# Designing a minibinder against a Crp/Fnr family regulator

The target was a Crp/Fnr family transcriptional regulator from Catalimonadaceae.

Target sequence: MNAILSTLPAWSIDSGKKRFAPSGLNHLQHDYEVVTYPKGHILFQEGHSPWGLYFIQKGKVKLYKYGSDGKEQIIRIAGDQEFLGYTALLNDMKYHVSAAIIQDAMLTFIPRQDFLDTFGKDSQVAQHFTHLLCRDLVETEQRLVAQAYRPVRGRLAEALLSLDNLYEQQDSDEESFIKLSRHDLASFLGTAKETVIRLLSEFKSENLITTDGQLISVLNPQGLLRISQMYE

Starting binder sequence: MSDDEPLSPEEVAEAFARRHGARFRVVEPPPGEEPGPFDPDHPRFPAWLKPVPDYERYLSYLLPEQRARALAA

Predicted starting complex, target first:
Amino acid sequence: MNAILSTLPAWSIDSGKKRFAPSGLNHLQHDYEVVTYPKGHILFQEGHSPWGLYFIQKGKVKLYKYGSDGKEQIIRIAGDQEFLGYTALLNDMKYHVSAAIIQDAMLTFIPRQDFLDTFGKDSQVAQHFTHLLCRDLVETEQRLVAQAYRPVRGRLAEALLSLDNLYEQQDSDEESFIKLSRHDLASFLGTAKETVIRLLSEFKSENLITTDGQLISVLNPQGLLRISQMYE
Amino acid sequence: MSDDEPLSPEEVAEAFARRHGARFRVVEPPPGEEPGPFDPDHPRFPAWLKPVPDYERYLSYLLPEQRARALAA
């Protein structure tokens, strides 16, 4: 017996050719699990098949790709009440991005079959994902132009405003802080970490932000807005 | 004509459950399968390239047909 086969999950060995059963067994197969994931956990990887839709109950997730030089580019950071993985499911393709937890998260998994069935039969659900796809496209186009033509200083100012809004929507009485590593912030901007560190120091000396270790608080959002628009 | 307000993201998530008779159930990872912390020895790739225990856990919760197809691939 090959020792590798003995390490497979039990459900792959258990004659697991169970058919969809009538109502008596269906409810056991339809639970949507809500799982807590720590920071650093990979949710899914580029090139892998999508098995379902994720919904963020709480937390933060980065969507990213590798460039040809092996450096990470963050495509989007998603927070509370956002869906992940619908693009690959709707386009019937493998994931074109990877997803990783950047702040401890609670995620709901909705199986592929339930997602596609409901999308095909509920027009309000279909409208919701259509709007998400359109929003994602517009945001990606705007970032493409910004990365091609705008200096990093302006893009950092815009990124801090967007992140400030994303982190402010948390259910907490505590002050909202942007909690994103300098590495991830550089990956978001498509620049070197040293450049981000320098620019953050400049923004701090200009009283636009304050920092405490990794935490960033926006002090002057109107000042950041002016900087983000200066290079238009 | 009735009001036709867009669904909130939470209402959309619930629509799947209603259509398919599903419940939202909070679970712990199986014992002995911990989601790995970020691996400092591979800062570019450790969380990004390694097999994810939760992915295999997701396979264990898929419908039998989905699971069979995944294992056959």

All structures and changes in binding described here were computed, and none was measured.

1. Swapping the binder's glutamate 65 to aspartate and arginine 67 to alanine decreased predicted affinity. Both sat in the fourth helix, where the swaps shortened an acid and removed a positive charge. Neither design docked convincingly, so no contact could explain the difference. The starting design remained the reference.

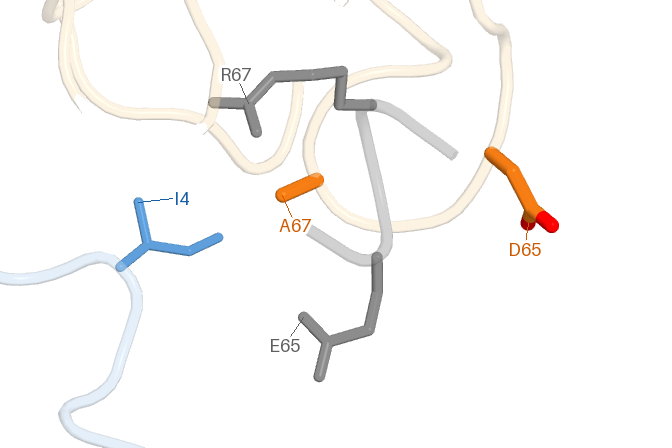
Glutamate 65 to aspartate and arginine 67 to alanine with target Ile4, the old binder overlaid on the new pose; old side chains are gray, new ones orange and target residues blue. These views use one predicted model apiece and draw its polar contacts as dashes; a bond that most other predictions lack is treated as absent in the text.

2. Proline 6 to glutamate with alanine 13 to leucine was predicted to be advantageous. A credible binding pose emerged, with Leu13, in the first helix, resting against target Phe55 and Ile110, while Glu6, in a loop, only grazed target His131. Leucine probably covered that hydrophobic patch better than alanine could, although the swaps were not tested apart. This variant became the reference.

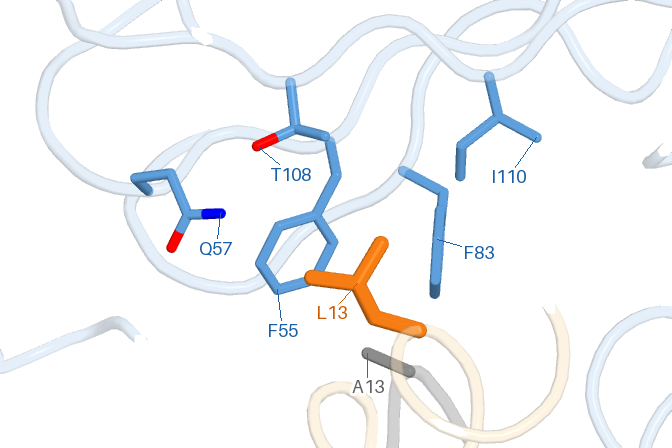
Alanine 13 to leucine, with target Phe55, Phe83 and Ile110.

3. Histidine 20 to proline with phenylalanine 38 to arginine was predicted to be severely damaging. His20, in the first helix, had hydrogen-bonded to target Asp117, Thr118 and the backbone of Asp114, and the loop residue Phe38 had leaned on target Glu33 and Phe109. The variant had no reliable pose. Proline can neither donate those bonds nor sit easily in a helix, and arginine put a charge at a partly aromatic site, so either could have been responsible.

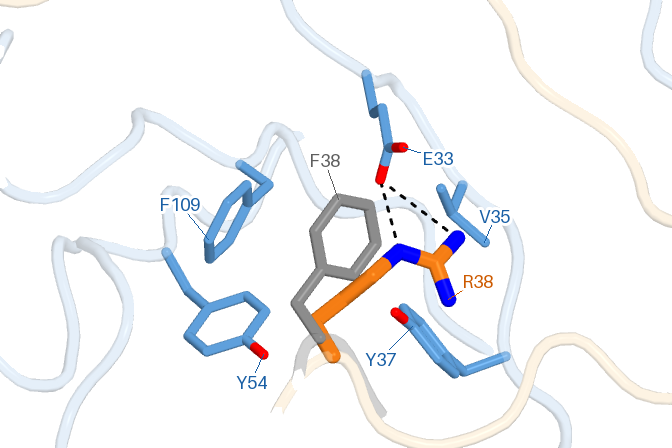
Phenylalanine 38 to arginine, with target Glu33, Tyr54 and Phe109.

4. With alanine 22 to serine and glycine 36 to leucine, both in loops, predicted affinity increased. Ser22 kept alanine's contact with target Tyr32 and hydrogen-bonded to target His30, a good use of a small hydroxyl. Leu36 bonded through its backbone to target Tyr37, which glycine had only brushed. Binder Phe38, Asp39 and Phe45 also gained packing, suggesting a better seated loop, though His20 lost its bond to target Asp117. Both swaps entered the reference.

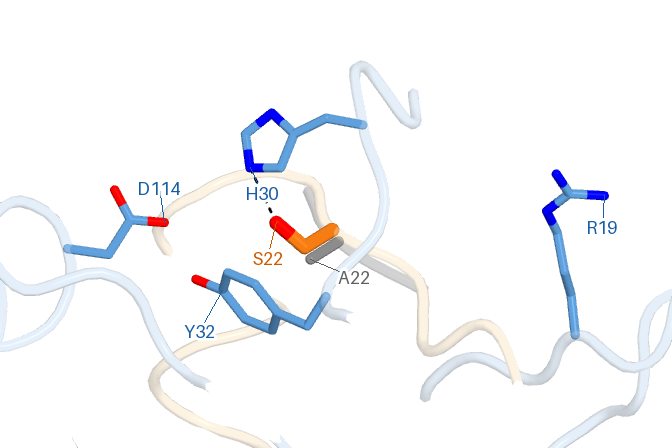
Alanine 22 to serine, with target His30 and Tyr32.

5. Glycine 21 to isoleucine with arginine 25 to glutamine was predicted to destabilize the complex greatly, and no dependable pose remained. Gly21, in a loop, had made a backbone bond with target Gln29. Arg25, on the binder's strand, had paired its backbone with target Tyr32 and Val34 and formed salt bridges with target Asp31 and Glu33. Neutral glutamine could not replace those bridges, and isoleucine may have strained the loop.

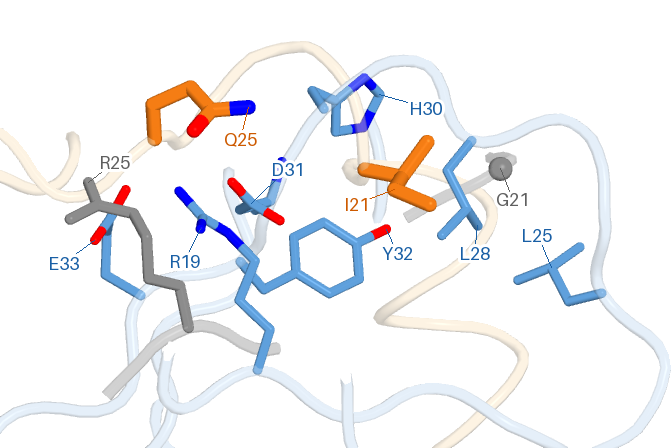
Arginine 25 to glutamine and glycine 21 to isoleucine, overlaid on the earlier pose, with target Asp31, Tyr32 and Glu33.

6. Alanine 17 to isoleucine with histidine 20 to phenylalanine sharply decreased predicted affinity, leaving the binder without a clear placement. In the first helix, Ala17 had lain against target Pro22, and His20 had bonded to target Asp114 and Thr118. Phenylalanine kept a ring but lacked the nitrogens for those bonds, and the added bulk at 17 may also have interfered.

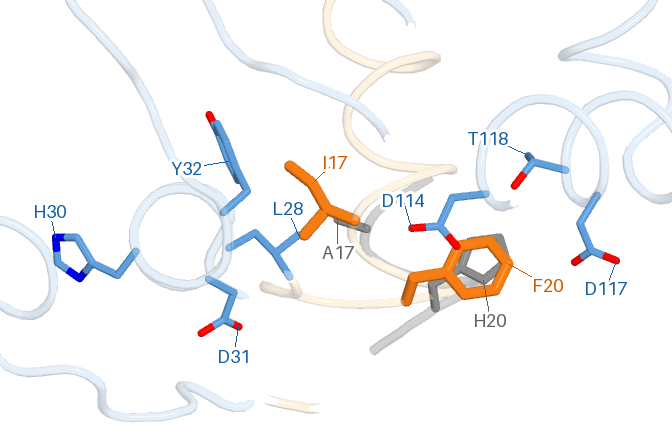
Histidine 20 to phenylalanine and alanine 17 to isoleucine, with target Tyr32, Asp114 and Thr118.

7. Histidine 20 to tyrosine with phenylalanine 38 to serine was predicted to be highly damaging. Again the docking became uncertain. Tyrosine's hydroxyl probably lay too far out to reproduce histidine's bonds, while serine gave up the ring that had nestled among target Glu33, Val35, Trp51, Tyr54 and Phe109. The two effects could not be separated.

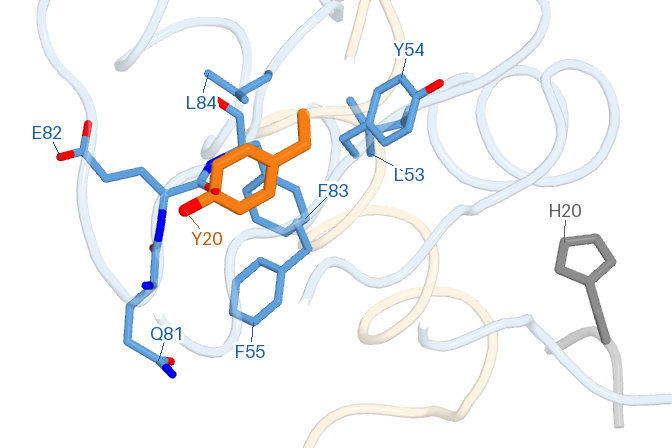
Histidine 20 to tyrosine, overlaid on the earlier pose, with target Leu53, Phe55 and Phe83.

8. Valine 52 to histidine was predicted to stabilize the complex greatly. This loop valine had made no lasting contact, whereas histidine hydrogen-bonded to target Glu33, plausibly giving that acid a useful polar partner. Binder Phe38 also gained a backbone bond to target Tyr54, while binder Asp41 lost a bond to target Ser49. As the only swap, His52 accounted for the gain, and it joined the reference.

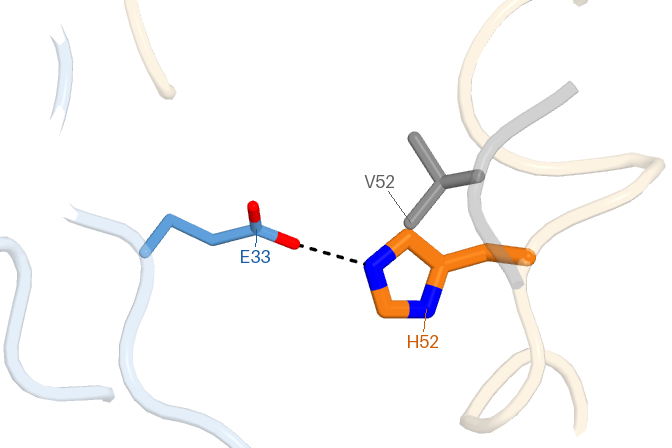
Valine 52 to histidine, with target Glu33.

9. For valine 12 to isoleucine with phenylalanine 38 to serine, predicted affinity fell steeply. Val12, in the first helix, had fitted among target Phe83, Val125, His128 and Phe129. The variant found no trustworthy pose, so it was unclear whether isoleucine crowded that pocket or losing the ring at 38 was enough.

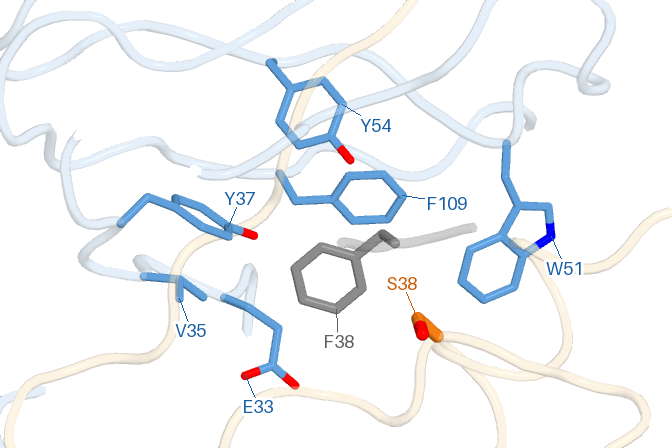
Phenylalanine 38 to serine, overlaid on the earlier pose, with target Val35, Trp51, Tyr54 and Phe109.

10. Valine 12 to isoleucine with leucine 36 to glycine was predicted to be strongly destabilizing. Ile12 reached the same target residues as valine, but the binder shifted, and its Glu5 and Leu7 lost backbone bonds to target Gln124 and His128. Gly36 gave up the bond to target Tyr37 and only skimmed target His41. The extra methylene at 12 may have displaced the start of the helix, though this was not isolated.

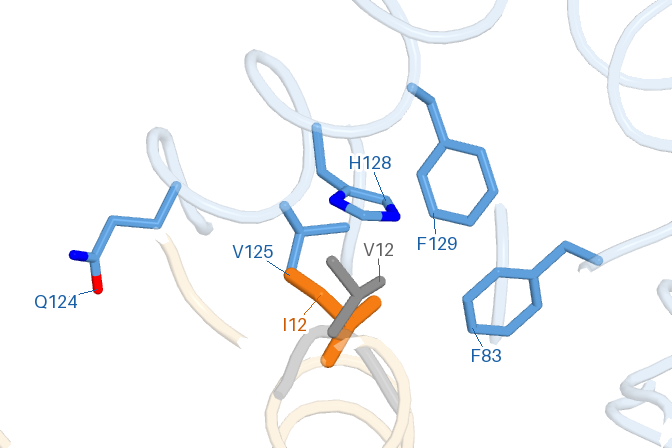
Valine 12 to isoleucine, with target Phe83, Val125, His128 and Phe129.

11. Phenylalanine 38 to serine with aspartate 54 to asparagine was predicted to be tolerated, with essentially no change. Ser38 traded the ring's packing for hydrogen bonds to target His41 and the backbone of Ile42 and Leu43. Asn54, in a loop, bonded to target Glu33, where aspartate had made only glancing contacts near target Asp31. These polar gains may have offset the lost ring and some lost backbone pairing at binder Arg23 and Phe24. The reference was unchanged.

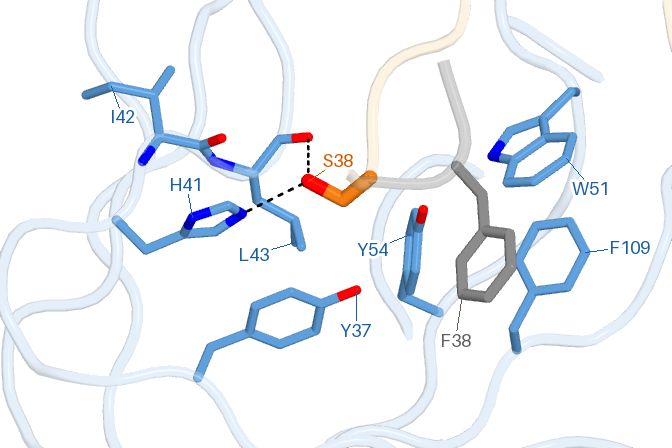
Phenylalanine 38 to serine, with target Tyr37, His41, Ile42 and Leu43.

12. Phenylalanine 38 to serine with histidine 42 to aspartate brought a large decrease in predicted affinity. The binder no longer settled convincingly, and serine's alternative bonds could not be confirmed. His42, in a loop, had held no steady contact with the target, so the contacts did not reveal what the new acid contributed.

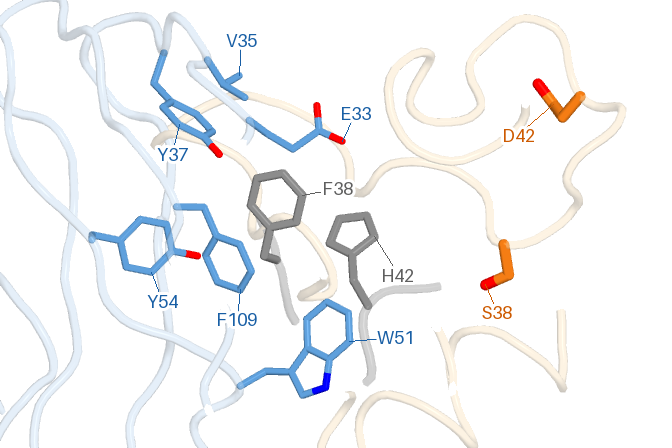
Phenylalanine 38 to serine and histidine 42 to aspartate, overlaid on the earlier pose, with target Trp51, Tyr54 and Phe109.

13. Leucine 13 to methionine with phenylalanine 24 to glutamate was predicted to be damaging. Met13 kept leucine's partners and also reached target Phe83 and Thr108. On the strand, Glu24 hydrogen-bonded to target Gln57 and Thr108 but lost phenylalanine's packing against target Phe20 and Tyr32. Placing a carboxylate on this largely nonpolar surface seemed the likelier cost.

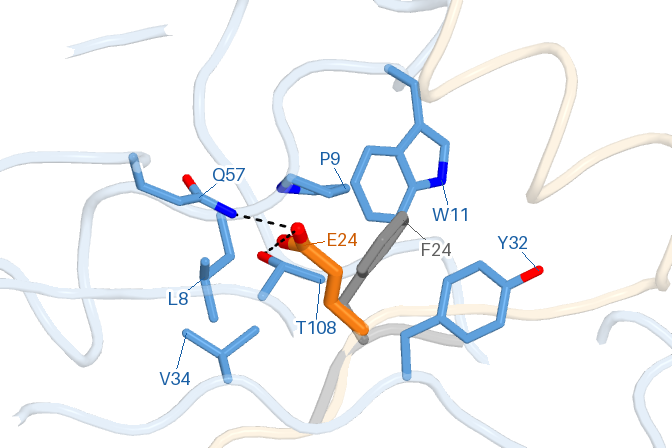
Phenylalanine 24 to glutamate, with target Tyr32, Val34, Gln57 and Thr108.

14. Phenylalanine 38 to serine, on its own, greatly decreased predicted affinity. No convincing pose survived removal of the ring from target Val35, Trp51, Tyr54 and Phe109. This swap could therefore have sufficed for the losses in variants 9 and 12, and its tolerance in variant 11 apparently depended on Asn54.

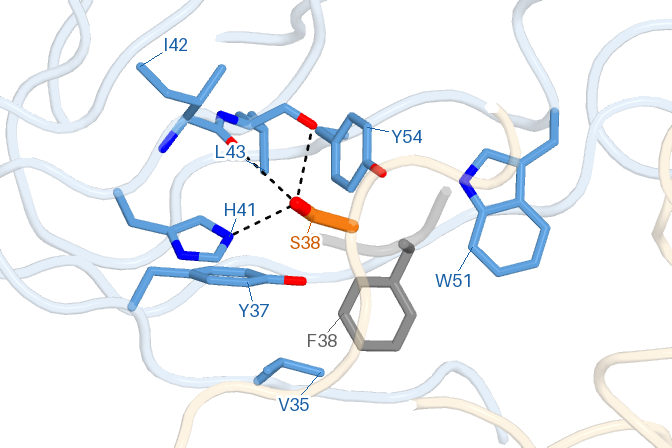
Phenylalanine 38 to serine, with target Val35, Tyr37, His41, Trp51 and Tyr54.

15. Phenylalanine 38 to valine with tyrosine 61 to lysine was predicted to destabilize the complex severely. The pose moved, and neither new residue kept a steady contact. Valine offered neither phenylalanine's reach nor serine's hydroxyl, and lysine, in the third helix, did not replace tyrosine's packing on target Pro111 and Gln113. Losing either ring could have mattered.

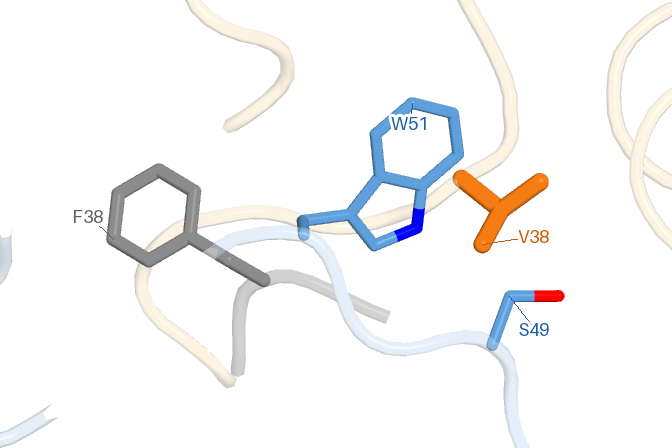
Phenylalanine 38 to valine, the old binder overlaid on the new pose, with target Ser49 and Trp51.

16. Leucine 36 to glycine with phenylalanine 38 to serine increased predicted affinity. The binder shifted, and Ser38 hydrogen-bonded to target His41 and the backbone of Ile42 and Leu43, while its own backbone bonded to target Trp51 and Tyr54. Gly36 lost the bond to target Tyr37, but binder Asp39 gained packing on target Phe44. Since serine alone had been damaging, glycine's flexibility probably let the loop settle into this polar arrangement. Both swaps were kept.

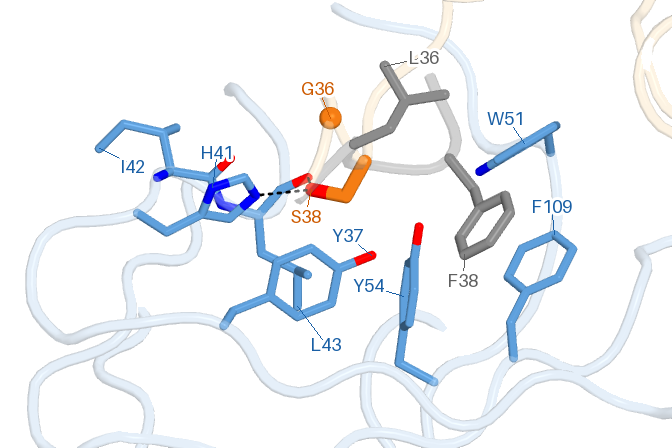
Phenylalanine 38 to serine and leucine 36 to glycine, with target Tyr37, His41, Ile42 and Leu43.

Variant 16 was the best design, with a confidently modelled interface and much higher predicted affinity than the start. It carried Glu6, Leu13, Ser22, Ser38 and His52, with position 36 back to glycine.

Final binder sequence: MSDDEELSPEEVLEAFARRHGSRFRVVEPPPGEEPGPSDPDHPRFPAWLKPHPDYERYLSYLLPEQRARALAA

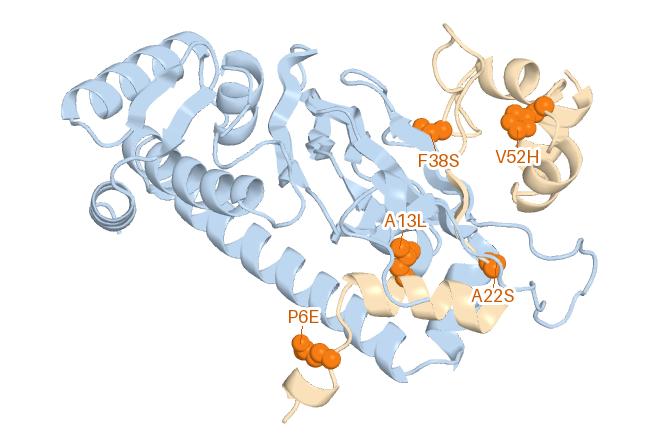
The final complex, with the target pale blue, the binder pale orange and side chains that differ from the start as orange spheres.

For this target, the predictions favored a hydrophobic face on the binder's first helix, with Val12, Leu13 and Phe16 covering target Phe55, Phe83, Ile110 and Phe129. They also favored His20 bonding to target Asp114 and Thr118, and a small hydroxyl at 22 beside target His30. The binder's strand paired with target Tyr32 and Val34, with Phe24 supplying packing, and binder Arg23, Arg25 and Arg57 met the acidic patch of target Asp31 and Glu33. Histidine at 52 was strongly favored, although its bond to target Glu33 was not seen in the final pose. Binder Tyr58 and Tyr61 lay against target Trp51.

Position 38 suited either phenylalanine or, given a supporting change such as Gly36, a hydrogen-bonding serine. The predictions argued against making that serine swap alone. Less firmly, because these swaps came in pairs, they disfavored replacing His20, enlarging residues 12, 17 or 21, neutralizing Arg25, and putting charges in place of the binder's interface rings.